# Tuning a helical minibinder against a peptide chain release factor domain protein

Target sequence: MTHPARLPIDELLKSCEAQRFRASGPGGQHRNKVETAVRLLHRPTGVVAQASERRSQAQNHEVAVFRLRVSLALSVRSPVAEGSEPLPSDLWRSRSKGGKLAINPSHDDFPCLLAEALDGLASHSFEVPAVAGALGVSNSQLLKLLRHEPRAMEWLNAQRAEAGLPGLR

Starting binder sequence: EDEEEKNPEPLTEEEWKELKKILKELMEELFDRLAKAEEDEDDEEKKFHQKILNKIDRLDDHFKNHRISKKTFLERAEKIRQLLAQ

Backbone model:
């Protein structure tokens, strides 16, 4: 089963409910705004994301989809041990060479790479060298990917603490 | 400047494969440049490499979403190559 953050966006959205709403901000003067804010619910997981800071509903939808995919990458684990998709994926290989990983954290591939890295960590006892080796990147490059999303580092350190491993900065 | 096109001419299957290969080549050229800059890379050089990566990523997004014609793709790919040659 493909991790939901890795699905093509149009396929992911088949399992989502979208709502439009009018956002209120600090200062309280949004009464004349149309319903441009977007909220997405991923029904199978209950994960929710929303965006309201752009001028149009279409722009907010794009932002909400991206946020949903990051949240799915963080909250859903797909164990690699079941032999579904071996590390590294074709996408990961297209973004790495010589121990380095090249990804803009605002690019739509970022949630996919994040999900792959976190699933790899969960399958390798949260040990960074083992996962970085399997993914063909340096330890520092793997950690750099995670640091683009602070919640990923928080998750990793919580898991490492539970396993008796020292925290990472 | 690097905006998507509203109604670009659709790409043929052959054109799609051609442009996808060019994206792969741009990424490989970026990695070759990064490998040559293995020494102490300063902040200005890091920003330059990030700028190139951002341009490749934006081109890829427009390509994957069918929001760019072959002509515009090739023009932008050439500008990226010129940056890589600096």
């Amino acid at each position: 089963m493909t991790h939901p953050a890795r699905l093509p966006i149009d396929e992911l959205l088949k399992s989502c409910e979208a709502q439009r709403f009018r956002a209120s901000g600090p200062g309280g003067q949004h009464r004349n705004k149309v319903e441009t804010a977007v909220r997405l619910l991923h029904r199978p997981t209950g994960v929710v994301a929303q965006a309201s800071e752009r001028r149009s509903q279409a722009q907010n939808h794009e932002v909400a989809v991206f946020r949903l995919r990051v949240s799915l990458a963080l909250s859903v684990r797909s164990p690699v041990a079941e032999g579904s998709e071996p590390l590294p994926s074709d996408l990961w290989r297209s973004r790495s060479k010589g121990g380095k990983l090249a990804i803009n954290p605002s690019h739509d591939d970022f949630p996919c790479l994040l999900a792959e890295a976190l699933d790899g960590l969960a399958s390798h006892s949260f040990e960074v060298p083992a996962v970085a080796g399997a993914l063909g990147v340096s330890n520092s490059q793997l950690l750099k990917l995670l640091r683009h999303e602070p919640r990923a580092m928080e998750w990793l350190n919580a898991q490492r603490a539970e396993a008796g491993l020292p925290g990472l900065r | 400047e690097d905006e998507e096109e509203k109604n670009p001419e659709p790409l043929t299957e052959e054109e799609w494969k051609e442009l996808k290969k060019i994206l792969k080549e741009l990424m490989e050229e970026l990695f070759d440049r990064l490998a040559k800059a293995e020494e102490d890379e300063d902040d200005e050089e890091k920003k330059f490499h990030q700028k190139i990566l951002n341009k490749i990523d934006r081109l890829d997004d427009h390509f994957k979403n069918h929001r760019i014609s072959k002509k515009t793709f090739l023009e932008r790919a050439e500008k990226i190559r010129q940056l890589l040659a600096q």

The target is a Planctomycetota protein containing a prokaryotic-type class I peptide chain release factor domain, and the binder has 86 residues. The site lies mainly between target Ser94 and Asp109, a stretch that is mostly loop with helical residues at either end. Binder helix 1 faces the basic side, around Arg95, Lys97 and Lys100. Helix 2 runs past target Ala102, Ile103, Asn104 and His107 toward the acidic Asp108 and Asp109.

Every structure and binding outcome here is computed rather than measured. Each trial makes one substitution in the incumbent, meaning the best design so far.

## Helix 2 along the target loop

Trial 1 makes Asn65His in the binder, and predicted affinity increases. Asn65, near the end of helix 2, has no consistent partner, whereas histidine hydrogen-bonds to target Asp108. Its slightly longer reach probably brings a donor within range of the carboxylate. His65 is carried forward.

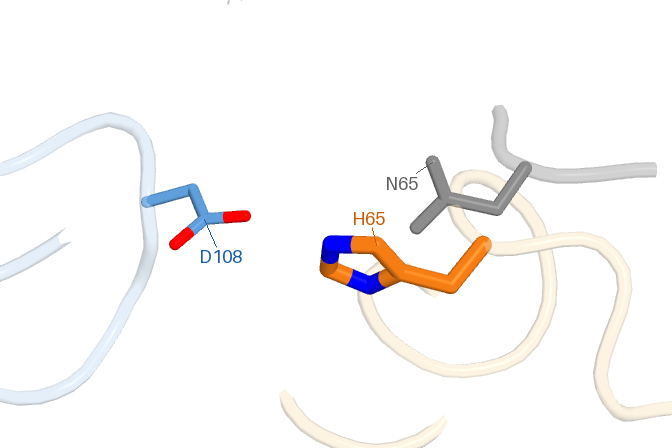
Asn65His beside target Asp108, with the old side chain gray, the new one orange and the target blue. The close-ups each come from a single predicted structure, whose polar contacts are dashed; the text follows the consensus of the predictions, so the two can differ.

Trial 2, Leu53Lys, comes out far behind in the prediction. Binder Leu53 rests against target Ala102 and Ile103, and with lysine the binder cannot be placed reliably. The likely problem is burying a charge against a nonpolar patch.

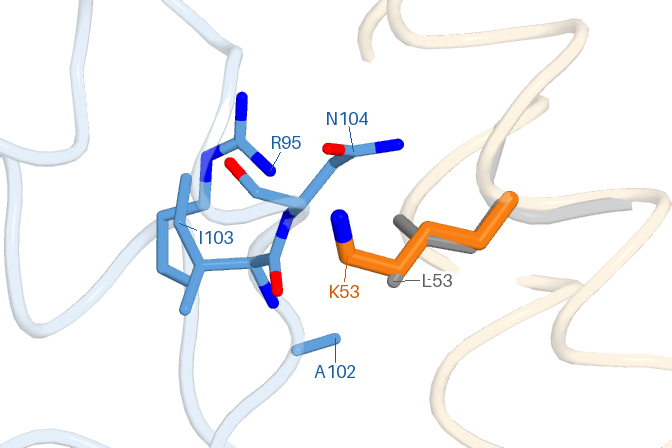
Leu53Lys overlaid on the incumbent's pose, with target Arg95, Ala102, Ile103 and Asn104.

With Asp57Leu in trial 3, predicted affinity falls sharply. Binder Asp57 forms a salt bridge with target Arg95, hydrogen-bonds to the Asn104 backbone and lies against Asn104 and His107. Leucine has a similar branched shape but can make neither polar interaction, which may explain why no dependable complex emerges.

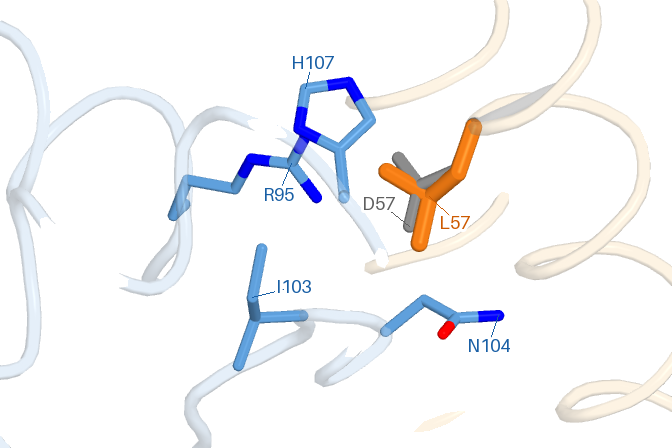
Asp57Leu overlaid on the incumbent's pose, with target Arg95, Ile103, Asn104 and His107.

## Around target Lys100, Arg95 and Ala102

Trial 4, Leu34Val on helix 1, leaves predicted affinity about the same. A backbone hydrogen bond to target Lys100 gives way to packing against that residue, and binder His65 loses its bond to Asp108. These changes appear to balance out, and the incumbent keeps Leu34.

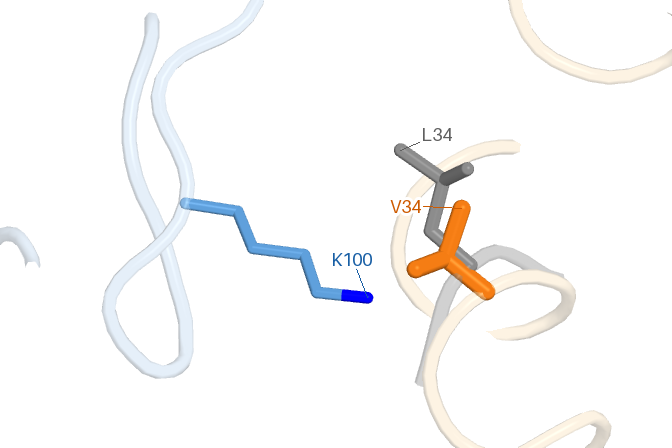
Leu34Val beside target Lys100.

Asp57Tyr, in trial 5, is predicted to impair binding severely. The model no longer settles on a bound arrangement. Tyrosine can hydrogen-bond, but it offers target Arg95 no negative charge, and its ring is probably too large to fit where aspartate meets the Asn104 backbone.

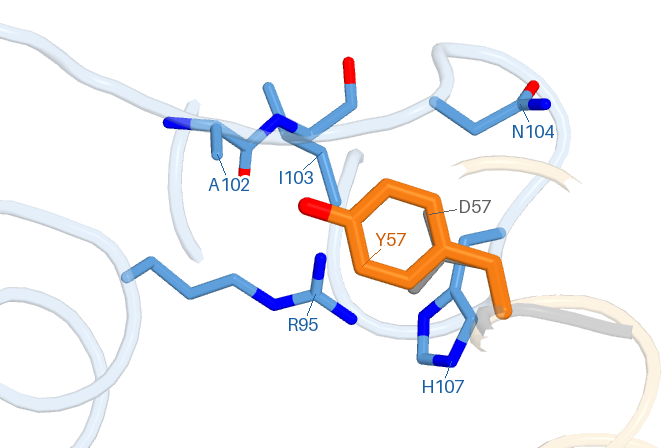
Asp57Tyr overlaid on the incumbent's pose, near target Arg95, Asn104 and His107.

In trial 6, Leu53His makes the modelled interaction much weaker. The binder's placement is uncertain, so there are no new contacts to interpret. A flat, polar ring seems a poor replacement for leucine against target Ala102 and Ile103, even without lysine's full charge.

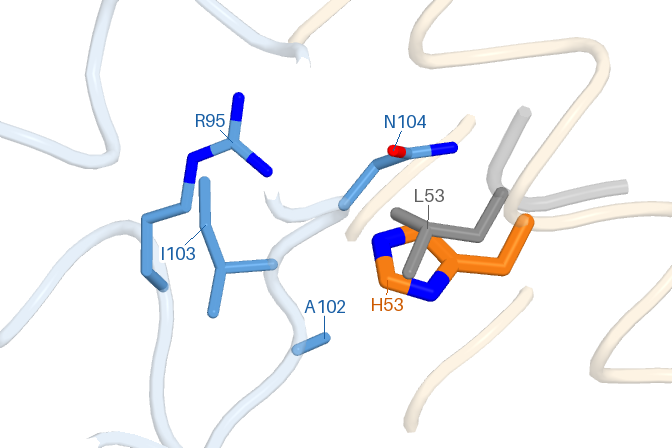
Leu53His with target Arg95, Ala102, Ile103 and Asn104.

Trial 7 tries Met27Lys on helix 1, and predicted affinity decreases greatly. Binder Met27 only grazes target Ser94, Arg95 and Ala102, so lost contacts hardly explain why the variant has no convincing bound position. Repulsion from Arg95 is one possibility, and disturbed packing between the binder's helices is another.

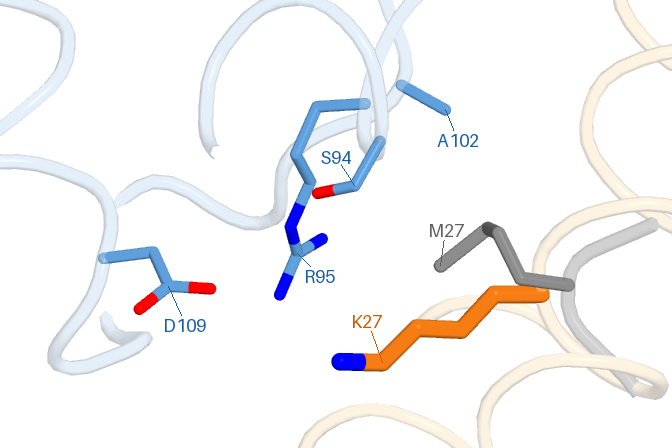
Met27Lys overlaid on the incumbent's pose, with target Ser94, Arg95, Ala102 and Asp109.

## Beside target His107 and Asp108

Predicted affinity rises with Asp61Ser in trial 8. On helix 2, Asp61 hydrogen-bonds to target His107 but also sits near the negative charge of Asp108. Serine merely brushes His107, so relieving the repulsion seems to be worth more than the lost bond. Ser61 joins His65 in the incumbent.

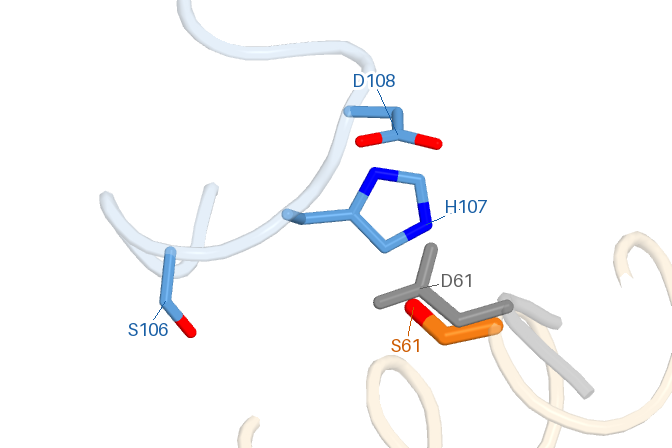
Asp61Ser with target Ser106, His107 and Asp108.

## Both helices at the basic patch

Trial 9, Phe31Glu, makes the modelled interaction far weaker. The Phe31 ring on helix 1 lies across target Arg95, Ser96, Lys97 and Ala102, while the glutamate variant yields no trustworthy complex. An acid might look attractive among basic residues, but this position probably meets the nonpolar parts of their side chains.

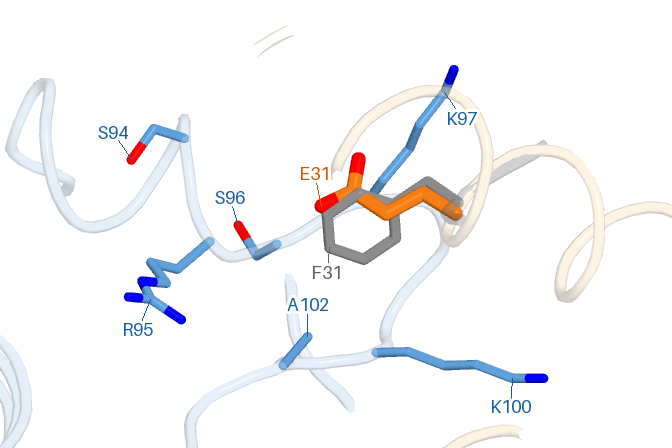
Phe31Glu overlaid on the incumbent's pose, near target Arg95, Ser96, Lys97 and Ala102.

Asp57Thr comes out far behind in the prediction for trial 10. The binding geometry is again unresolved. Threonine is small and polar but cannot form the salt bridge to target Arg95. Taken with leucine and tyrosine, it suggests that the carboxylate itself matters here.

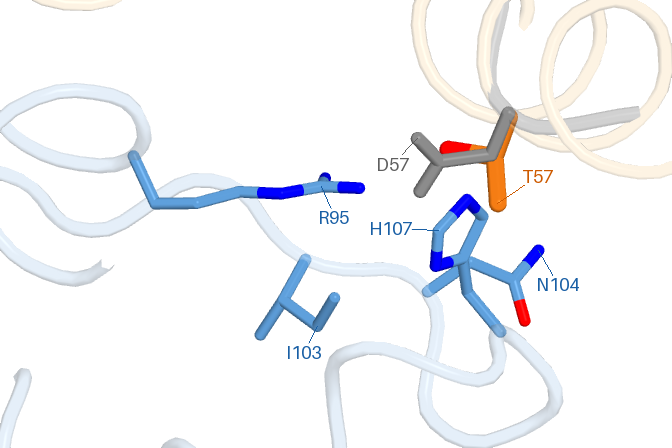
Asp57Thr overlaid on the incumbent's pose, with target Arg95, Ile103, Asn104 and His107.

Trial 11 makes Phe31Tyr, and predicted affinity falls steeply. Adding just a hydroxyl leaves the binder without a reliable placement. Space against target Arg95, Ser96, Lys97 and Ala102 may be tight, or the hydroxyl may be buried without a partner.

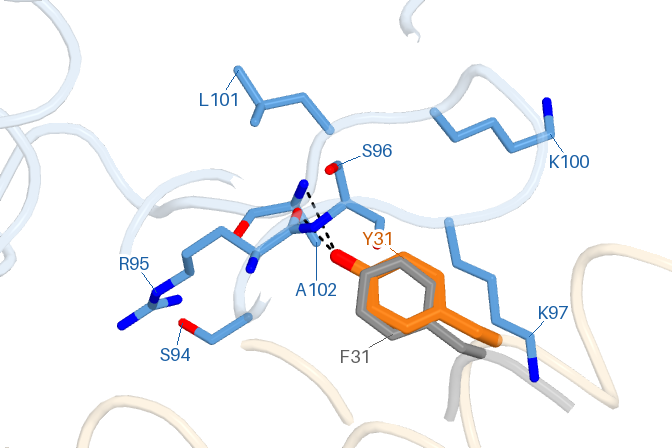
Phe31Tyr near target Arg95, Ser96, Lys97, Leu101 and Ala102.

In trial 12, Glu28Ala on helix 1 is predicted to impair binding. Neither side chain touches the target consistently, so the contacts do not explain the result. Longer-range attraction between the glutamate and the basic patch could contribute.

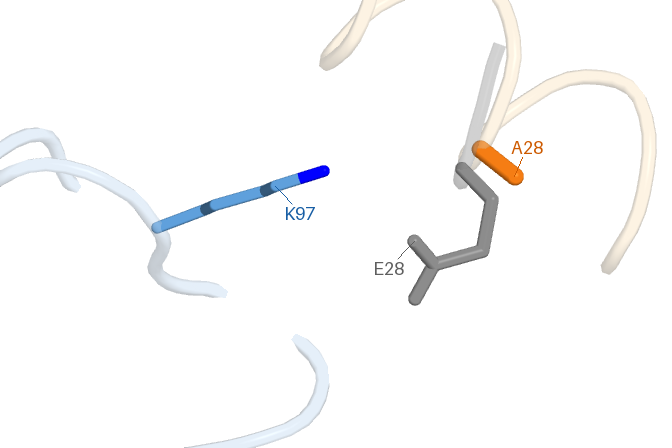
Glu28Ala with target Lys97.

## Helix 2 from target Ala102 to His107

With Leu53Gly in trial 13, the modelled interaction gets much weaker. Glycine removes the side chain that covers target Ala102 and Ile103, and no clear binding mode remains. It also tends to destabilize helices, but lost hydrophobic packing is the simplest inference that fits lysine, histidine and glycine alike.

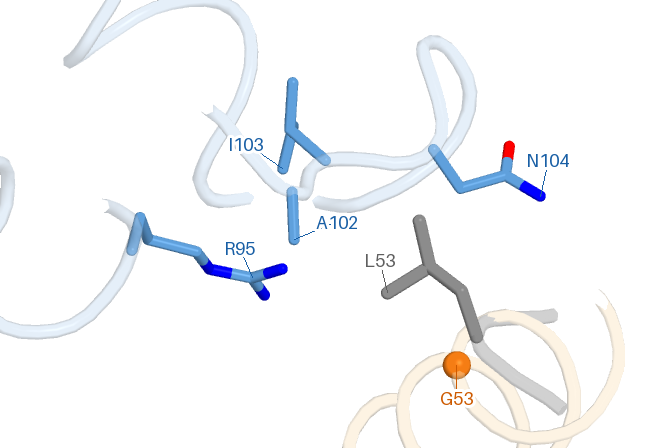
Leu53Gly with target Arg95, Ala102, Ile103 and Asn104.

Trial 14, Asp60Thr, brings a large decrease in predicted affinity. Binder Asp60 hydrogen-bonds to target His107 while lying near the like-charged Asp109, much as Asp61 does near Asp108 in the starting design. Here, though, threonine keeps no lasting contact, and binder Asp57 also loses its hydrogen bond and packing with target Asn104. Asp60 may therefore help hold this stretch of helix against the loop.

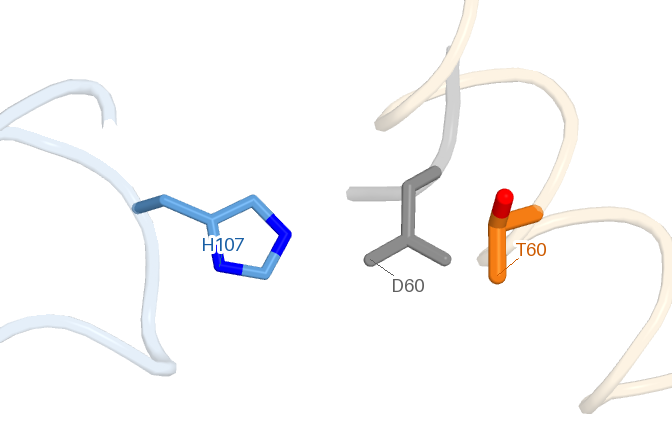
Asp60Thr beside target His107.

## Along helix 1

Phe31Ser comes out behind in the prediction for trial 15. Serine only skims target Ser94 through Lys97. However, binder Asp32 and Ala35 now press against Lys97, and Ala37 gains a backbone hydrogen bond to target Lys100. These contacts may partly offset the missing ring, which would explain a milder loss than with glutamate or tyrosine.

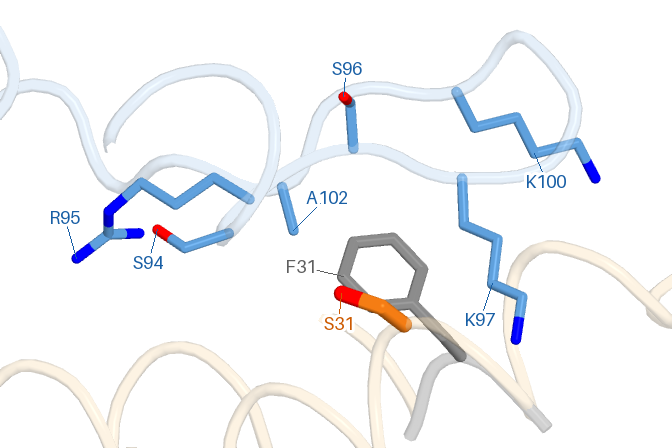
Phe31Ser near target Ser94, Arg95, Ser96 and Lys97.

Phe31Leu, in trial 16, is predicted to improve binding greatly. Leucine stays against target Arg95, Ser96 and Lys97 while giving up Ala102. Binder Leu34 also gains packing with Lys100, and Ala35 with Lys97. A plausible reading is that a smaller side chain lets the helix and loop draw together, as with serine, while leucine preserves the nonpolar contact. Leu31 enters the incumbent.

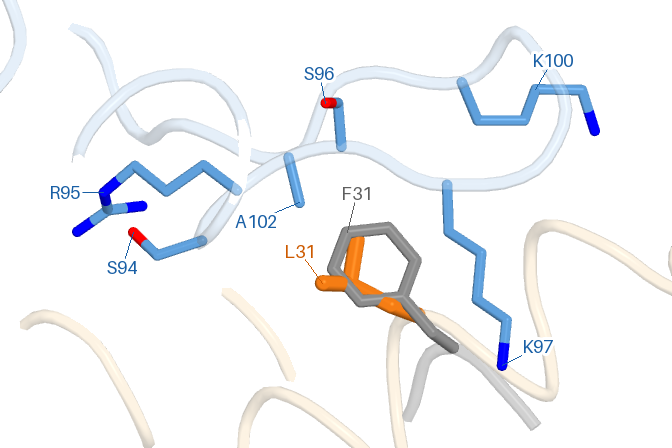
Phe31Leu near target Arg95, Ser96, Lys97, Lys100 and Ala102.

Trial 17 makes Lys20Arg, and predicted affinity is essentially unchanged. Neither residue has a steady target partner from this spot earlier in helix 1, and the charge is conserved. The incumbent retains Lys20.

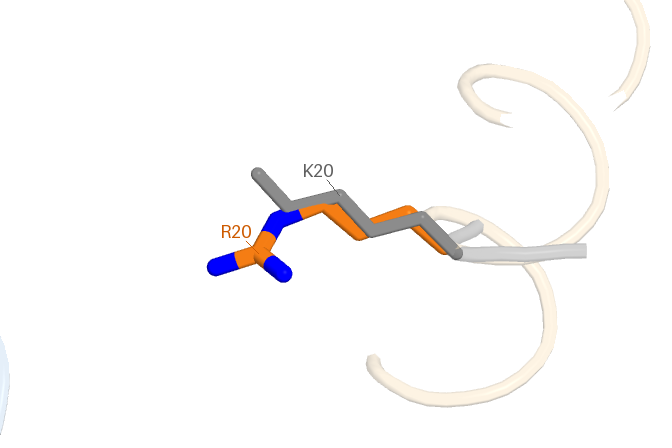
Lys20Arg, with no target residue close enough to be drawn.

## What the predictions favor at this site

The best design of the series carries Phe31Leu, Asp61Ser and Asn65His. It comes out far ahead of the start in the prediction, with a confidently modelled interface.

Final binder sequence: EDEEEKNPEPLTEEEWKELKKILKELMEELLDRLAKAEEDEDDEEKKFHQKILNKIDRLDSHFKHHRISKKTFLERAEKIRQLLAQ

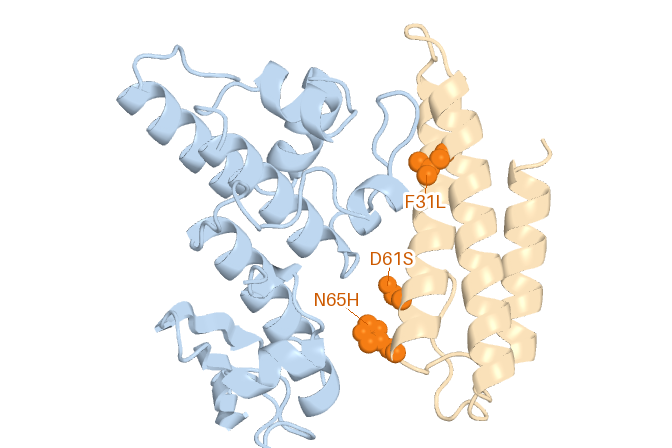
The final complex, with the target pale blue, the binder pale orange and the side chains that differ from the start as orange spheres.

The predictions favor medium-sized nonpolar side chains at binder positions 31 and 53, with Leu31 against target Arg95 to Lys97 and Leu53 on Ala102 and Ile103. Around Leu31, binder Asp32 forms a salt bridge with Lys97, Ala35 rests on the same lysine, and Leu34 meets Lys100. Valine does about as well at 34, though it is tried only alongside Phe31.

On the polar side, they favor aspartate at binder position 57, for target Arg95 and the Asn104 backbone, and at 60, for His107. Near target Asp108, the preference is for a small neutral residue at 61 and a hydrogen-bonding histidine at 65. The final model also pairs binder Asn54 with target Asn104 and binder Arg67 with target Glu62, although no trial tests either contact.

The predictions argue against charged, polar or very small residues at 31 and 53, replacing Asp57 or Asp60, lysine at 27 and alanine at 28. Each acid near the target's acidic end needs its own assessment, since Asp61Ser raises predicted affinity while the neighboring Asp60Thr sharply lowers it.